# Nanobody design against a DUF995 domain-containing protein

The target was a DUF995 domain-containing protein from Hyphomicrobiales, possibly a single domain of it. Its site lay on strands bearing aromatic and aliphatic side chains, bordered by loops rich in charged residues.

Target sequence: MRRVALIFAAAIAAFTTASAAEKAMTGTQLTELLSGGITIKLGGPGMGYSGELVLTADGKGKGEAKTEDGKNTFVLEGMWEVKGDTFCRRWAAFDDGKEVCETWIIIEPNKVRVAVDGKDVGVNSWD

Starting nanobody (VHH): QVQLVESGGGLVQAGGSLRLSCAASGRTFSVHIVGWFRQAPGKERESVAAIYLSNGGTHYADSVKGRFTISRDNSKNTVYLQMNSLKPEDTAVYYCAATHAPFSTKESAFAYWGQGTQVTVSS

Folding the sequences together gives this model.
């Protein structure tokens, strides 16, 4: 009786599903979304805050946000513009009135996470 | 980039007071919230207090309300935590943290952290 040990190396076919990388909105995408005017929802359930920001086609913005506990309310008012692949804005009560440019990174069809200097600063959505 | 440096930690007797300072440097104009967090041995890190630099609004943990006060200097580059009526359960490492996020005080929103300063409250 000869024992033949056939060692089959099981090639594990590792199907690596590449995760779809989250992609920043391009300036074209931002312009298509925003140029006609839009109401942006700020935050929402589970985010610790919620609010609305109305962007008008003339480059103005006006909005309000509040903390989930209702103790703090914030007014957004000023100007916005798409510059390159970023949403740039200047809110009177924020940033010493200086311009800040945001990257909007798609996480769902109508939802973005917002980054400033590569740091996550919130979530925006729309209907 | 933002750098944060805490100071003012130490040993204090129960019922005493201590003032922590957080000095911010770098690109500070776009910081919206400065917060204090603490971590006691064997416990999760918890929020203590926060200040919104846009409007001066504040938030406090229930365990410190009426005893602790967060404030800022006129330049907005230094934030203080005045701690009064200290208890042994206030013993922890205290961290200053900052975020560009305008509205959320959740720990996960804070991108910049100091090294921490020890506060020890003895009986």

All structures and binding outcomes here were computed, and none was measured. Numbering runs sequentially along each chain and follows no antibody scheme.

At the start, CDR3's Phe103 lay against target Tyr49, Ala65, Phe74, Leu76 and Phe94. CDR2 met the target around Asn72 and Phe74, and CDR1 around Phe94 and Asp95. Each step edited the baseline, meaning the best design so far, and was compared with it.

1. P102A/F103L/S104V made a far poorer predicted binder and was dropped. In CDR3, Pro102 had rested on target Phe94, Phe103 on the hydrophobic patch around Phe74, and Ser104 on Tyr49. The variant could not be placed reliably on the target. Losing an aromatic ring or proline's rigidity may have mattered, but the edits could not be separated.

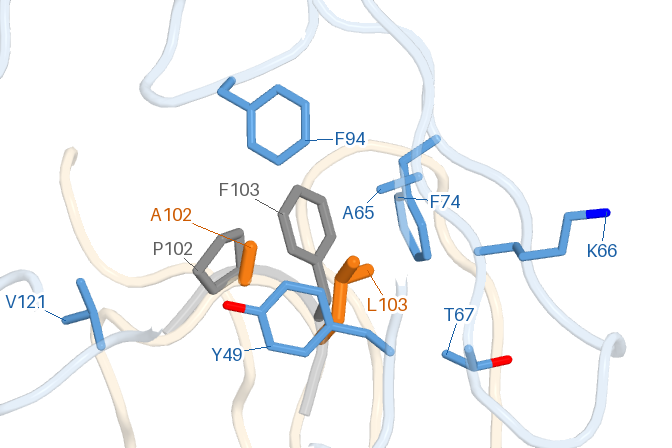
F103L and P102A near target Tyr49, Phe74 and Phe94, with old side chains gray, new ones orange and target residues blue. In every panel, a dashed line is a polar contact in that particular model; the text follows the consensus of the predictions, so the two can differ.

2. With H32Y/S54Y/Y112E, predicted binding was much weaker, and the baseline stayed. CDR1's His32 had touched target Phe94 and hydrogen-bonded to Asp95, CDR2's Ser54 had also met Phe94, and CDR3's Tyr112 had lain against Lys119. No dependable complex emerged. The new tyrosines might have crowded Phe94, though no single edit could be blamed.

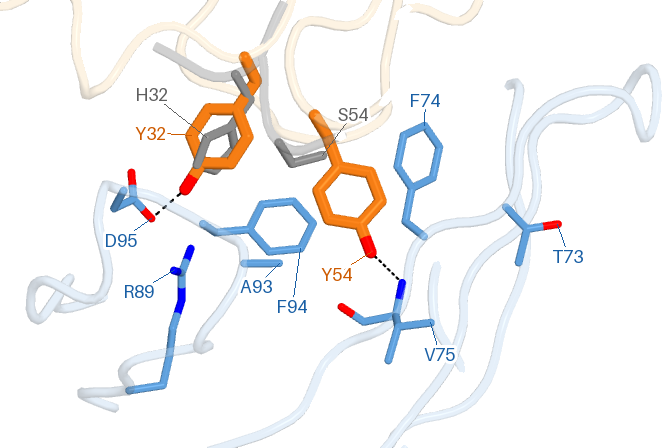
S54Y and H32Y beside target Phe74, Phe94 and Asp95.

3. Y52W/G57L/K106G was expected to hurt badly and was discarded. In CDR2, Tyr52 had covered target Asn72 and Phe74 while Gly57 grazed Asn72. CDR3's Lys106 had hydrogen-bonded to the backbone of target Gly46. The variant's position was uncertain, leaving open whether added bulk or the removal of that lysine was responsible.

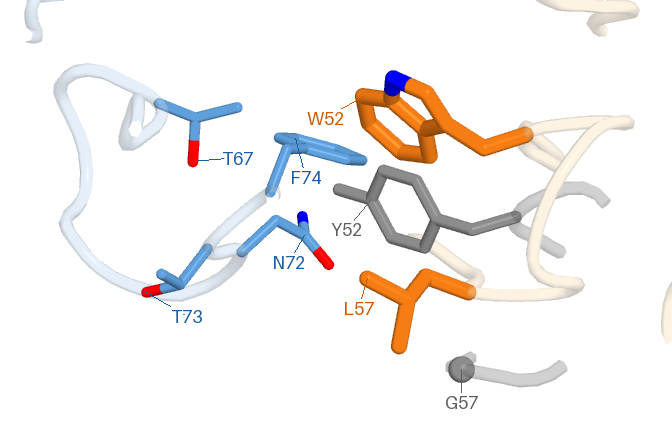
Y52W and G57L near target Asn72 and Phe74.

4. S104F left predicted binding essentially unchanged and was not kept. The phenylalanine retained serine's contact with target Tyr49 and reached Met47, while binder His100 gained contact with Val116. This CDR3 position apparently had room for a ring, but the extra contact brought no clear benefit.

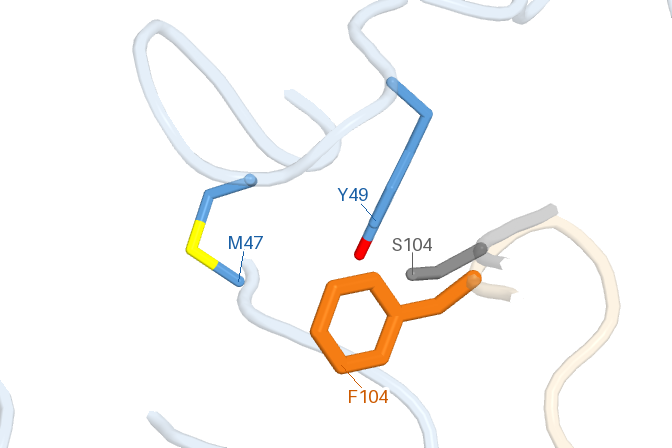
S104F beside target Met47 and Tyr49.

5. G57H sharply reduced predicted binding and was set aside. Gly57 had only brushed target Asn72, yet histidine there left no trustworthy model of the complex. A bulky side chain may fit poorly in this part of CDR2, which would also be consistent with the leucine in step 3.

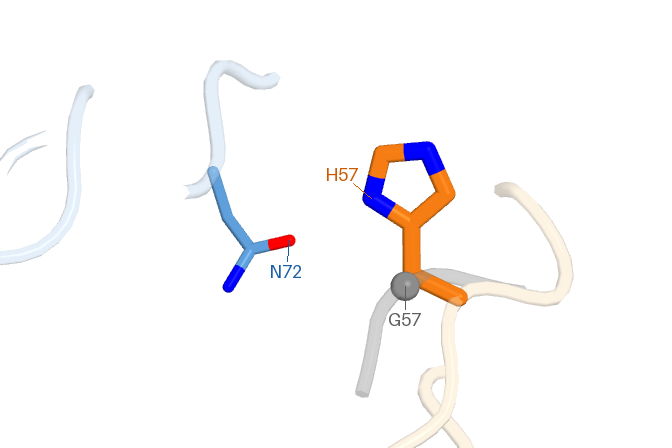
G57H next to target Asn72.

6. H32W gave a much poorer predicted binder, so His32 remained. The histidine had combined contact with target Phe94 and a hydrogen bond to Asp95, whereas the tryptophan variant found no convincing placement. Together with the tyrosine in step 2, this suggested limited room for larger rings.

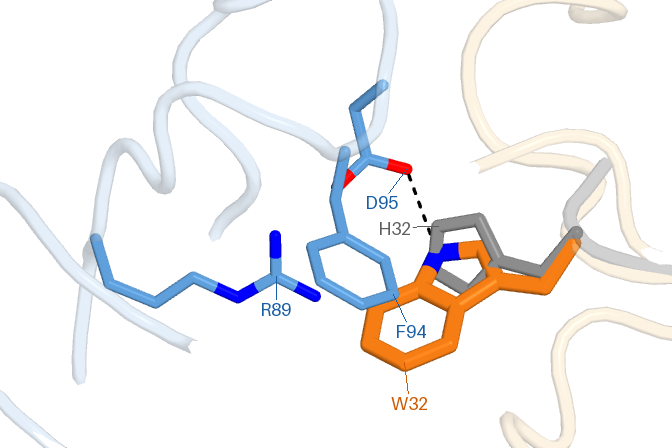
H32W near target Arg89, Phe94 and Asp95.

7. P102M improved predicted binding and became the baseline. Proline had met only target Phe94, but methionine also reached Arg89 and Trp91. Neighboring binder Phe103 traded its contact with Phe94 for one with Leu42. A longer nonpolar side chain probably filled the space beside the aromatic rings and arginine's aliphatic stem better.

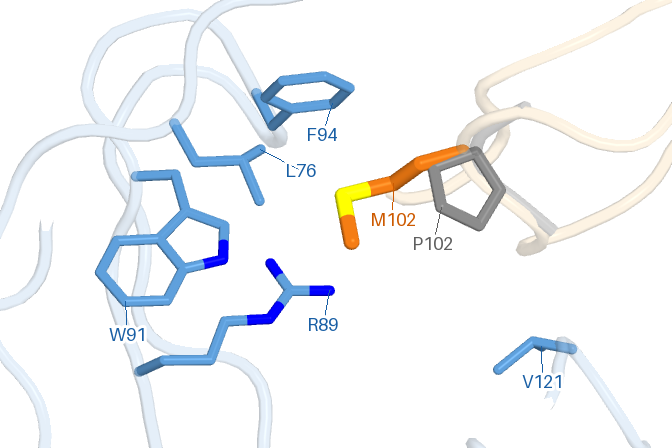
P102M among target Leu76, Arg89, Trp91 and Phe94.

8. Predicted binding was far weaker with Y52D, which was dropped. Tyrosine's ring had lain against target Asn72 and Phe74, and with aspartate no reliable complex was obtained. A short, charged side chain probably could not replace that surface. Tryptophan had also fared badly, though alongside other edits, so any ring might not do.

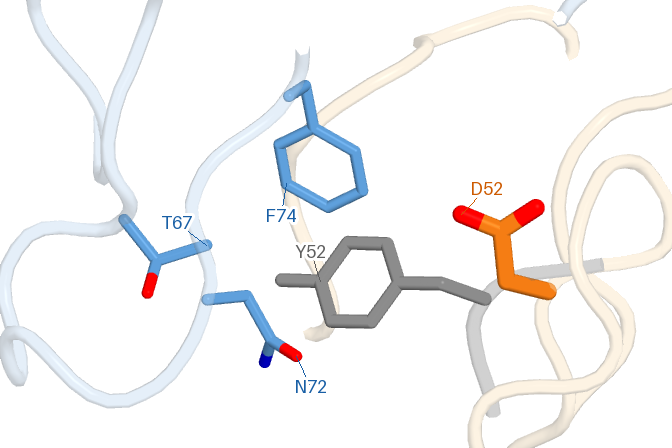
Y52D near target Thr67, Asn72 and Phe74.

9. G57N made little difference to predicted binding, and glycine stayed. Asparagine turned a glancing contact with target Asn72 into a hydrogen bond. However, binder Asn55 lost its bond to the Thr73 backbone, Thr58 lost its backbone bond to Asn72, and Phe103 left Leu42. The small polar side chain seemed to be tolerated, with its gain offset by these losses.

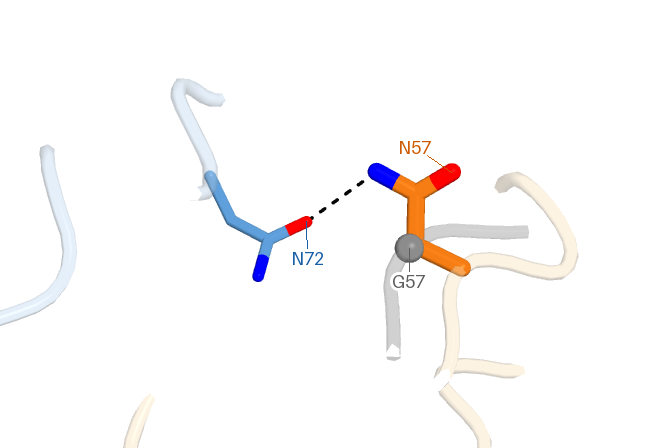
G57N beside target Asn72.

10. F29S/M102P/S108N was a poorer predicted binder and was not adopted. In CDR1, Phe29 had leaned on target Lys98, while serine only skimmed Asp95 and Asp96. Proline at 102 met Phe94 and Val121 but gave up Arg89 and Trp91, and binder Phe103 moved from Leu42 back to Phe94. Neither residue at 108 made a lasting contact. Undoing step 7 likely contributed, although the other edits may have too.

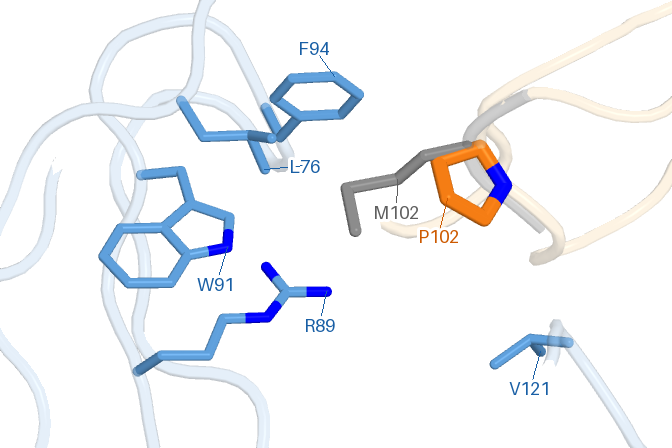
M102P among target Arg89, Trp91, Phe94 and Val121.

11. M102D was expected to hurt, and Met102 was retained. Aspartate touched target Val121 and formed a backbone-to-backbone hydrogen bond with it, but lost Arg89, Trp91 and Phe94 and sat near the like charge of target Glu102. Binder Phe103 regained Phe94 but lost Leu42 and Leu76, and His32 fitted less closely against Asp95. Charge repulsion and reduced nonpolar contact plausibly explained the decline.

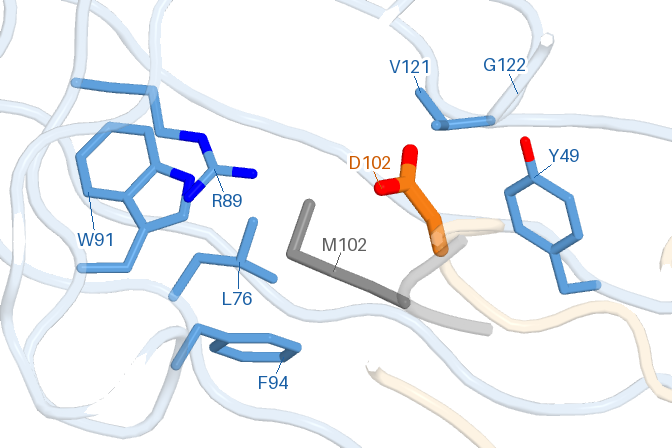
M102D near target Arg89, Trp91, Phe94 and Val121.

12. Predicted binding was about the same with S30H, so it was not carried forward. This CDR1 serine had scarcely reached target Asp95, whereas histidine hydrogen-bonded to it and lay against both Asp95 and Val100. The contacts did not explain the lack of gain.

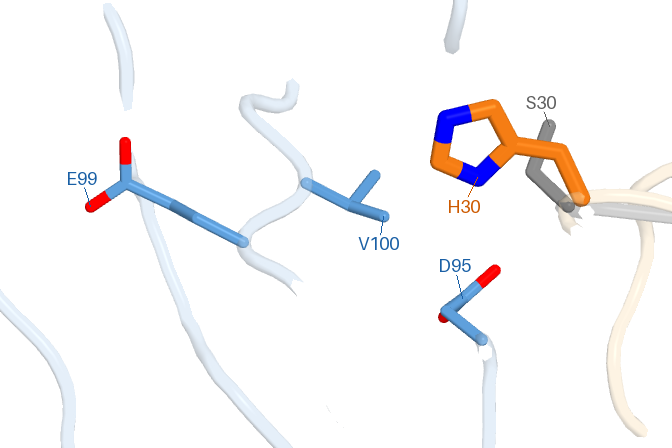
S30H beside target Asp95, Glu99 and Val100.

13. F103I greatly reduced predicted binding and was discarded. Isoleucine kept target Tyr49 and Phe74 but lost Leu42, Ala65 and Leu76, and binder Thr58 lost its backbone bond to Asn72. Binder Phe29 gained contact with Asp95 and Tyr112 a hydrogen bond to Asp117, without compensating. The patch appeared to need phenylalanine's broad ring, a reading that also fitted the leucine in step 1.

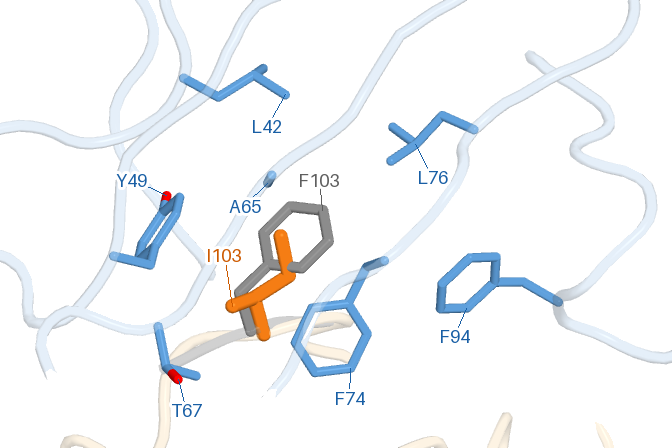
F103I among target Leu42, Tyr49, Ala65, Phe74 and Leu76.

14. M102L made a better predicted binder and became the baseline. Leucine kept target Arg89 and Phe94 but no longer reached Trp91, so the contacts alone did not account for the improvement. Its less flexible, branched side chain may have supplied similar nonpolar bulk at a lower cost of ordering.

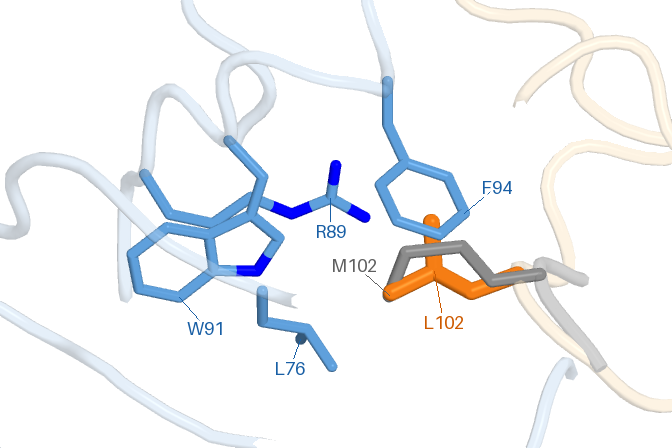
M102L among target Arg89, Trp91 and Phe94.

15. H32N/L102M/A109Q strengthened predicted binding, and all three edits entered the baseline. Asn32 kept histidine's contact with target Phe94 and its hydrogen bond to Asp95, and added a bond to the Asp95 backbone. Met102 restored contact with Trp91. In CDR3, Gln109 lay along target Asp120 and Val121, where alanine had just grazed Asp120. Binder Ser54 also reached Ala93, and the Ser108 backbone bonded to Lys119. Since leucine had beaten methionine in step 14, the gain plausibly came from position 32, position 109 or the combination, but none was isolated.

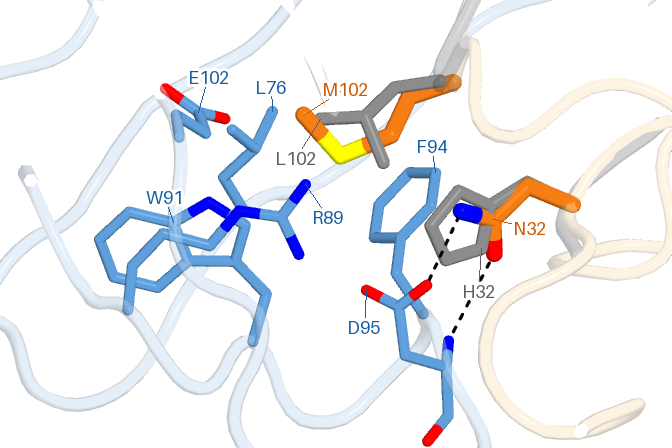
L102M and H32N near target Arg89, Trp91, Phe94 and Asp95.

16. A101S left predicted binding effectively unchanged and was not kept. Serine preserved this CDR3 position's contact with target Val121 and hydrogen-bonded to its backbone. Binder Arg27 formed a salt bridge with Asp117, His100 met Lys119, and Gln109 bonded to the Gly122 backbone, while Ser108 lost its bond to Lys119. The new polar contacts may have done little more than replace bonds to water.

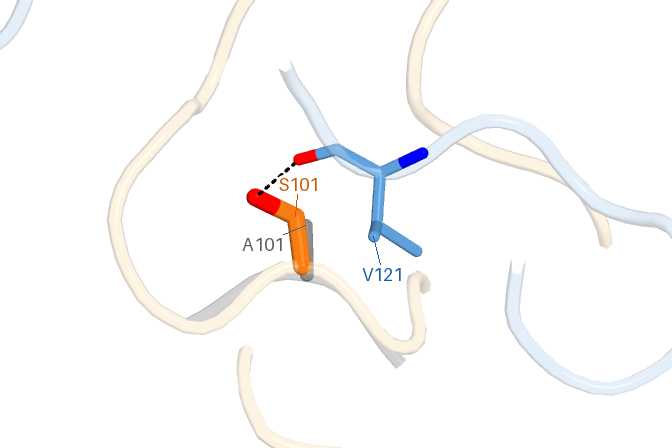
A101S beside target Val121.

The best design came from step 15 and differed from the start by H32N/P102M/A109Q. It was a far better predicted binder than the starting nanobody, with a confidently modelled interface.

Final sequence: QVQLVESGGGLVQAGGSLRLSCAASGRTFSVNIVGWFRQAPGKERESVAAIYLSNGGTHYADSVKGRFTISRDNSKNTVYLQMNSLKPEDTAVYYCAATHAMFSTKESQFAYWGQGTQVTVSS

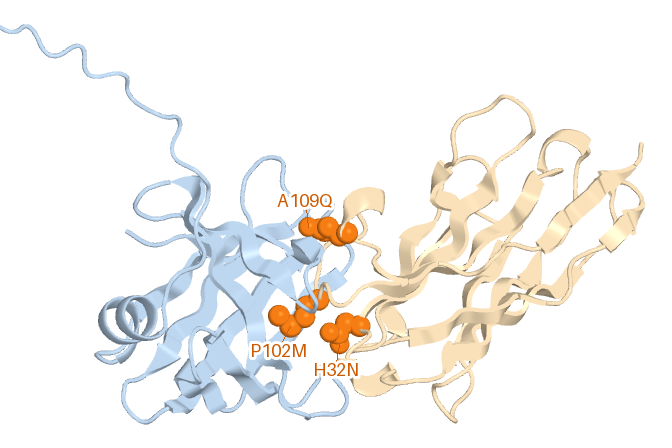
The final complex, with the target pale blue, the binder pale orange and side chains that differ from the start as orange spheres.

For this target, the predictions favored a hydrophobic center supplied by CDR3. That meant phenylalanine at binder position 103, spanning the target patch from Leu42 and Tyr49 to Phe74 and Leu76, and leucine or methionine at 102, against Arg89 and Phe94. Around it, they favored Tyr52 against target Asn72 and Phe74, and a compact hydrogen-bonding residue at 32 facing Asp95. Asn32 and Gln109, the latter along target Asp120 and Val121, were supported only as part of a combination.

The predictions argued against aspartate at binder positions 52 or 102, proline at 102, a smaller aliphatic residue at 103, larger rings at 32 and bulk at 57. Extra contacts from His30, Asn57, Ser101 or Phe104 were tolerated but offered no clear predicted gain.